Designing a nanobody against flagellar protein FliT

The target is flagellar protein FliT from [Clostridium] aminophilum: MAVVENDNLIEQVAILLQRRYNIFTEILNLTNDLLEAAGRRDDVSVSLLLDMRQESLEKCEENWQELRQLGENPSGEARYLKKLVFQDPDGIEPTNRMEHKILDLRVRLLDRIREVKEKDRMLSLNMAQEKSYYSGRNR

The starting binder is this nanobody, numbered sequentially along its chain: QVQLVETGGGLVQPGGSLRLSCTASGFTSSAQFATWYRQAPGKQRELVAVISIILGYTNYTDSVRGRFTISRDNTKNMVYLQMNSLKPEDTAVYYCNVDFTSSWGQGTQVTVSS

All structures and binding effects described here are computed predictions, and none has been measured.

What does T58E, a new negative charge in the binder's CDR2, do to the starting design?

Result: Predicted binding stays about the same. Neither threonine nor glutamate makes lasting contact with the target, which probably explains the indifference. The starting design remains the baseline.

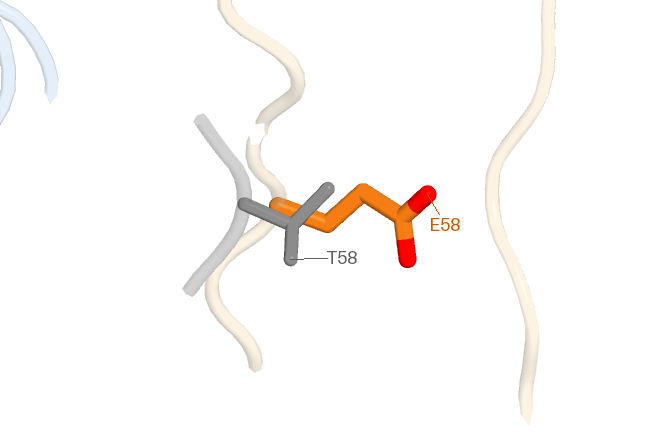
T58E is shown with the old side chain gray and the new one orange; target residues, blue in these close-ups, are too distant to be drawn here. Only one of the repeated predictions is pictured each time, with dashes for its possible hydrogen bonds; the text counts only contacts that most of the models share.

How does F100Q, an amide in place of an aromatic ring in CDR3, affect binding?

Result: The edit is predicted to diminish binding and is dropped. Phenylalanine lies against target S124, M127 and A128, with a backbone hydrogen bond to K131, whereas glutamine has no settled contact. Binder N97 and V98 pick up hydrogen bonds to target K131, but these apparently do not repay the loss.

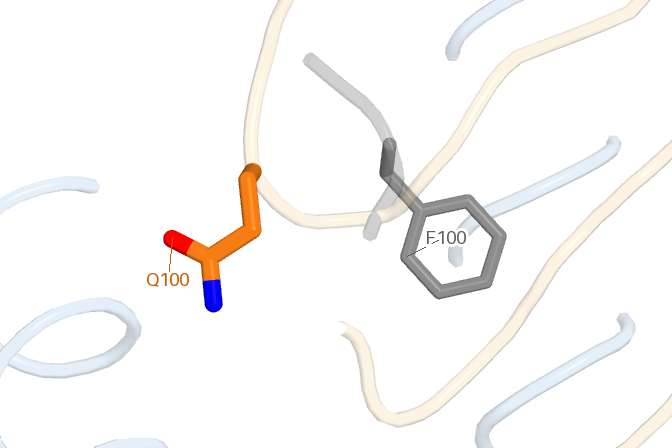
F100Q is shown with the old binder laid onto the new pose and no target residue near enough to draw.

What follows from N59M, a flexible nonpolar side chain in CDR2?

Result: Binding is expected to be essentially unchanged, so the baseline stands. Asparagine touches target L125, while methionine also reaches R121 and S124, and binder R45 settles against target S135. Extra contact does not always bring a predicted gain.

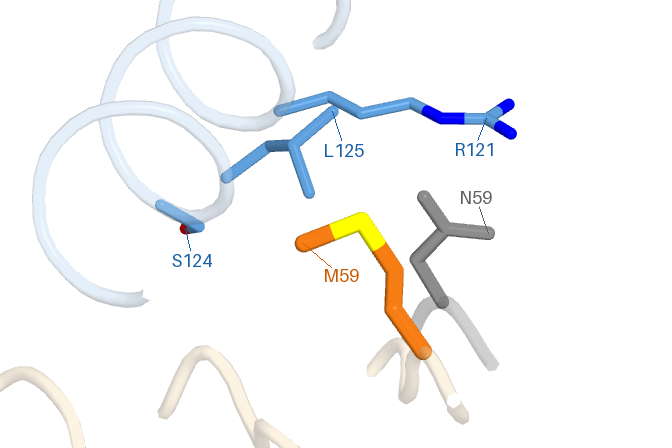
N59M is shown with target R121, S124 and L125.

What happens when one step combines S30T in CDR1, I54F in CDR2 and T101L in CDR3?

Result: This design is expected to be a stronger binder and becomes the baseline. Binder F54 keeps isoleucine's contact with target L57 and extends to C60. Binder L101 makes a backbone hydrogen bond to target K131, which threonine only grazed, and binder V50 now meets target A128. Binder position 30 just brushes target Q54 either way. Fuller coverage of a nonpolar patch by the ring is a plausible contributor, but this step cannot separate the edits.

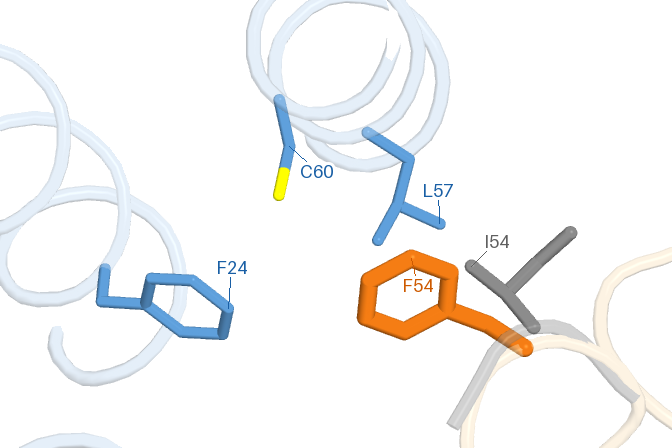
I54F is shown with target F24, L57 and C60.

How does the new baseline respond to F33H, a smaller and more polar ring in CDR1?

Result: A weaker binder is expected, and F33 stays. Phenylalanine nestles among target L50, R53, D120, L123 and S124, while histidine engages only D120, with a hydrogen bond. Binder Y57 also gains hydrogen bonds to target D120, but the binder loses the contacts of Q32, V50 and L101 with target Q54, A128 and K131, respectively. Broad packing seems to be worth more here than the new polar bonds.

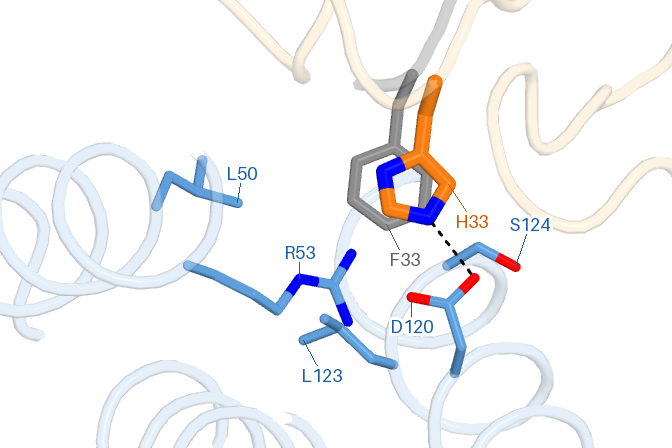
F33H is shown with target L50, R53, D120, L123 and S124.

What comes of editing two CDR1 neighbours together, Q32M and F33E?

Result: The pair is predicted to diminish binding greatly and is discarded. In the baseline, binder Q32 hydrogen-bonds to target R53 and the backbone of L50, and rests against Q54 and L57. The variant cannot be placed reliably on the target, so its contacts are unknown. Methionine lacks glutamine's hydrogen-bonding amide, and glutamate would bring a negative charge near target D120; either could be responsible.

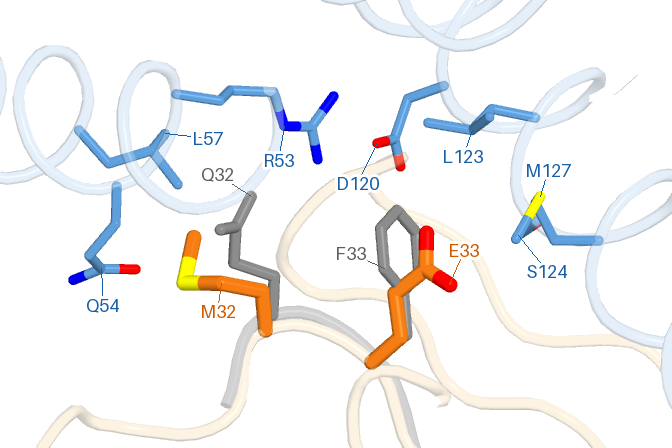
Q32M and F33E are laid onto the earlier design's pose, with target residues including R53, L57, D120 and L123.

What is the effect of L101E, which trades a nonpolar CDR3 side chain for an acid?

Result: The variant is expected to be a weaker binder, so leucine remains. Both residues hydrogen-bond to target K131 through the backbone, and glutamate forms no salt bridge with that lysine. Binder V50 also loses touch with target A128. The contacts explain little, though they show that nearby opposite charges need not pair.

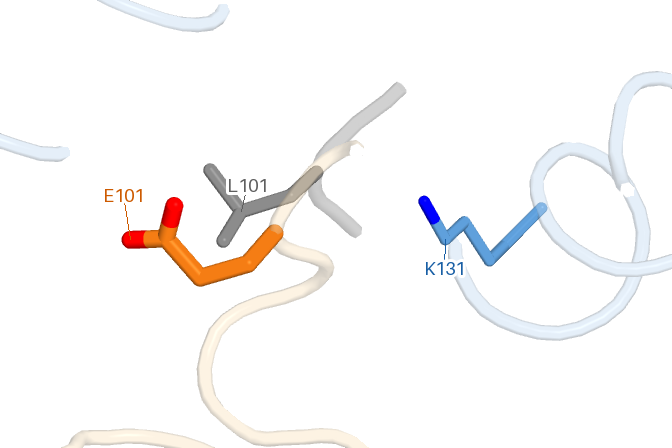
L101E is shown with target K131.

How do T28K in CDR1 and L101I in CDR3 fare together?

Result: They are predicted to boost binding, and both enter the baseline. Where threonine had no lasting contact, binder K28 forms a salt bridge with target D51. Binder I101 preserves the backbone bond to target K131, and binder Q32 adds packing against target R53. The charge pair is an appealing explanation, but isoleucine's branched shape may contribute too.

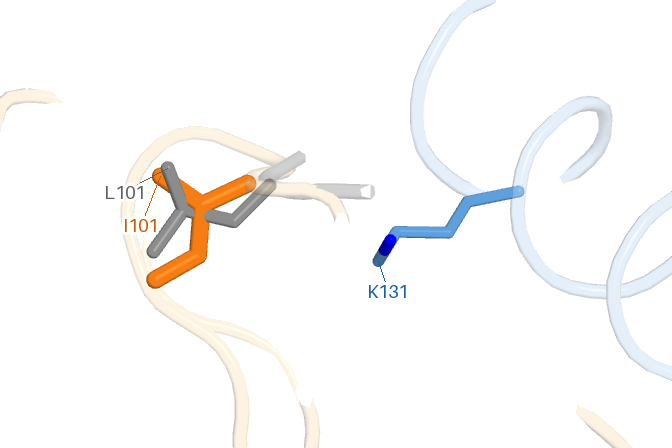
L101I is shown with target K131.

What about a step that joins Y57V in CDR2 with D99Q and F100N in CDR3?

Result: Predicted binding is about level, and the baseline is kept. Binder Y57 covers target R121, S124 and L125, whereas valine touches K117 and R121. Binder position 99 stays at the fringe, and N100 gives up the ring's contacts with target M127 and A128.

Elsewhere, binder F33 exchanges target R53 for M127, binder V50 reaches target S124, and binder N97 bonds to target K131. The binder's K28 salt bridge disappears, as does its L55 contact with target V116. Gains and losses may cancel, so removing F100 does not always carry a net cost.

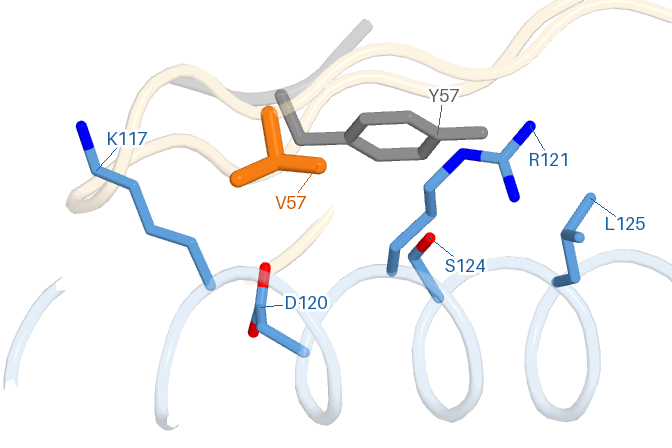
Y57V is shown with target K117, D120, R121, S124 and L125.

Where do F33Y, V50Y and N97D, one edit in each CDR, leave the design?

Result: It is expected to be a weaker binder, and none of the edits is retained. Binder Y33 hydrogen-bonds to target R53 and D120 and reaches M127, but loses phenylalanine's packing with R53 and L123. Binder Y50 keeps valine's contact with target A128 and adds hydrogen bonds to S124 and the L125 backbone. Binder D97 loses a faint contact with target K131, while binder Y57 bonds to target D120 and, like binder N59, leaves target L125.

Polar groups must shed water to bond at an interface, which may offset their benefit, although no single edit can be blamed.

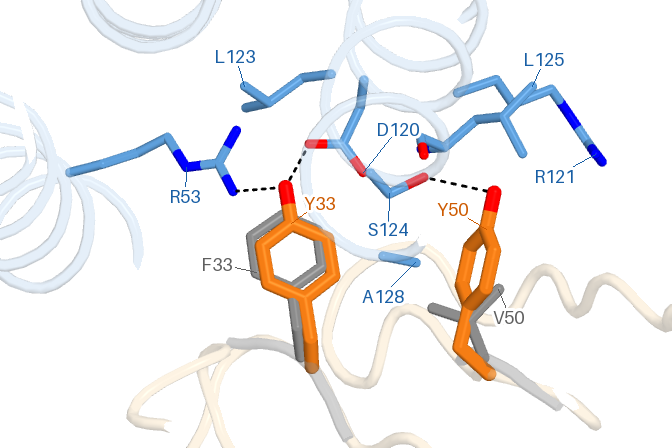
F33Y and V50Y are shown with target residues including R53, D120, S124, L125 and A128.

What if T30S and F54I return two binder positions to their starting residues?

Result: The reversal is predicted to diminish binding, so T30 and F54 stay. Local contacts hardly explain it, since serine still skims target Q54 and isoleucine, like phenylalanine, meets target L57. Binder Q32 loses packing with target R53 and Q54, and binder R45 loses a backbone bond to target S132, while CDR3 gains contacts with target L50 and K131. At least one of T30 and F54 appears to matter.

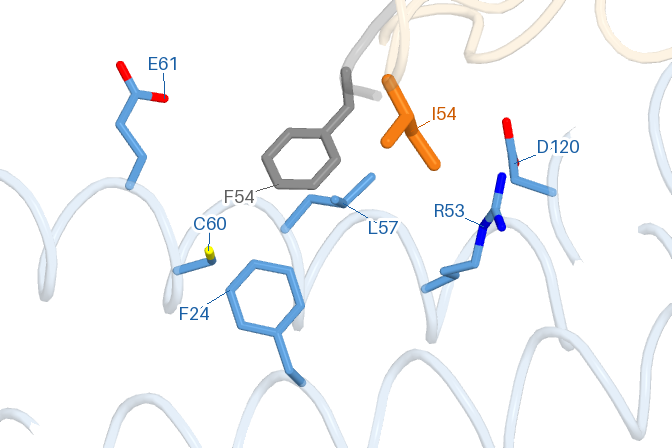
F54I is shown with target residues including F24, L57, C60 and E61.

How does F33D, a short acidic side chain in CDR1, change things?

Result: A much weaker binder is expected, and the edit is rejected. No dependable bound arrangement emerges. Aspartate probably forfeits the ring's packing with target R53, D120, L123 and S124 while repelling D120. This time the cost belongs to binder position 33 alone.

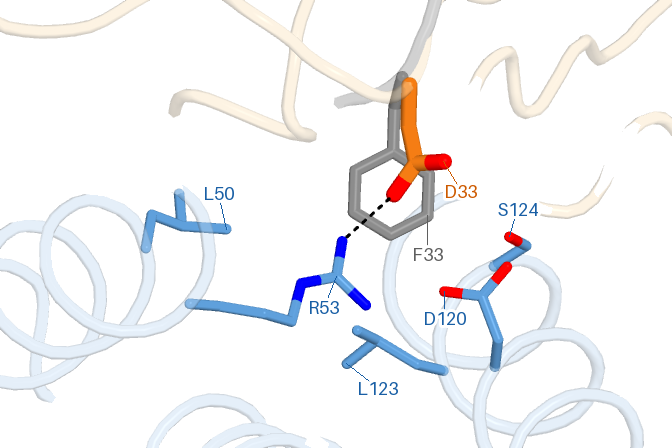
F33D is shown with target L50, R53, D120, L123 and S124.

What does F100H, exchanging one ring for another in CDR3, bring?

Result: It is predicted to diminish binding sharply, and F100 stays. Histidine still touches target M127 and A128 and even adds a backbone bond to K131, while binder F33 loses contact with target R53. These changes do not account for so large an effect. A polar ring may be costly against this nonpolar patch.

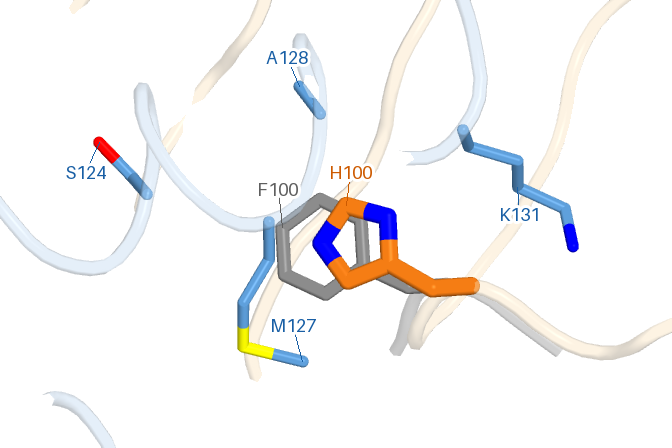
F100H is shown with target S124, M127, A128 and K131.

What happens with L55F, an aromatic ring in place of a CDR2 leucine?

Result: The edit is predicted to boost binding and joins the baseline. Leucine touches target V116 and D120. Phenylalanine keeps both and also reaches target F24, L57 and K117, although binder Q32 loses its packing with target R53. The larger ring seems to fill a partly nonpolar space between target helices, and as the sole edit it earns the credit.

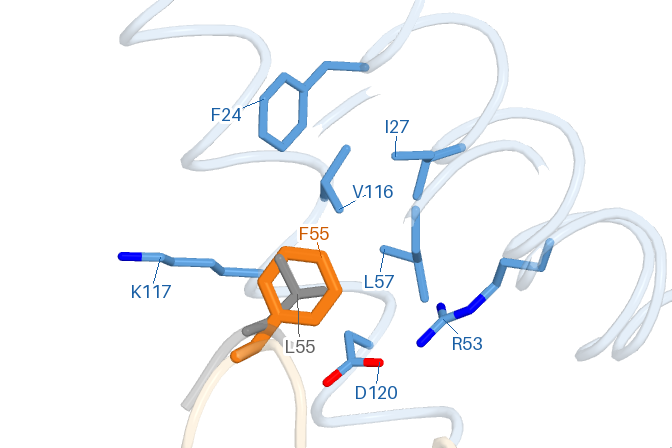
L55F is shown with target residues including F24, L57, V116, K117 and D120.

How does the design respond to Q32Y in CDR1 with F54I and F55K in CDR2?

Result: It is expected to be a far weaker binder, and the baseline holds. Its placement on the target is too uncertain to assign contacts. Tyrosine may disrupt the bonds from binder Q32 to target L50 and R53, isoleucine may fall short of target C60, and lysine would put a charge near target F24 and V116. Their separate effects are unknown.

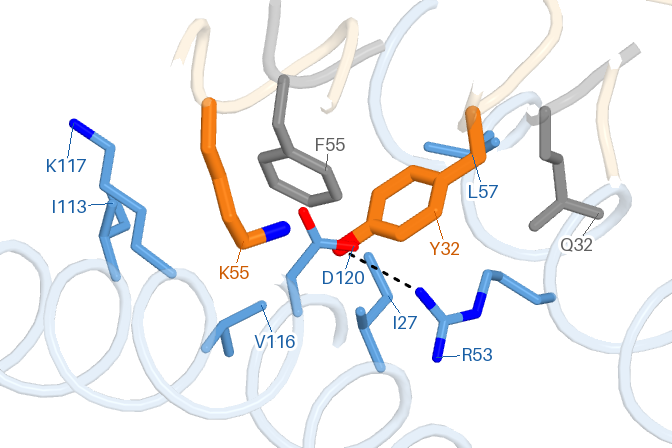
Q32Y and F55K are shown with target residues including R53, L57, V116, K117 and D120.

The best design carries T28K, S30T, I54F, L55F and T101I. Its interface is modelled with confidence, and it is expected to be a much stronger binder than the start.

Its sequence is: QVQLVETGGGLVQPGGSLRLSCTASGFKSTAQFATWYRQAPGKQRELVAVISIFFGYTNYTDSVRGRFTISRDNTKNMVYLQMNSLKPEDTAVYYCNVDFISSWGQGTQVTVSS

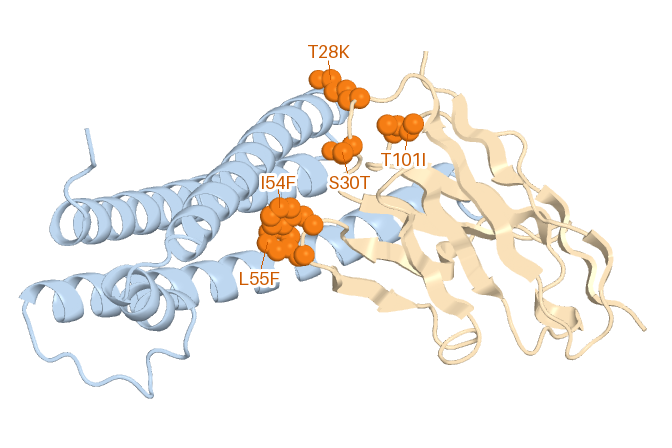
The final complex is shown with the target pale blue, the binder pale orange and side chains that differ from the start as orange spheres.

Against this helical face of FliT, the predictions favor nonpolar aromatic rings on the binder: F33 against target R53, D120, L123 and S124, F55 among target F24, L57 and V116, and F100 over target M127 and A128. On evidence from combined edits, they also favor binder F54 beside target L57 and C60, together with binder T30, and a positive K28 facing target D51, together with a nonpolar binder I101.

The favored design keeps hydrogen bonds around these rings, from binder Q32 to target L50 and R53, binder S52 to target D120, and the binder's I101 backbone to target K131. Its framework residues Y37, R45, L47 and W104 contact the target from A128 to S135, though no edit tests them.

The predictions disfavor acids at binder positions 33 and 101, histidine at 33 or 100, and glutamine at 100; asparagine at 100 breaks even in the company of other edits. Overall, they favor extending nonpolar packing over trading it for extra hydrogen bonds.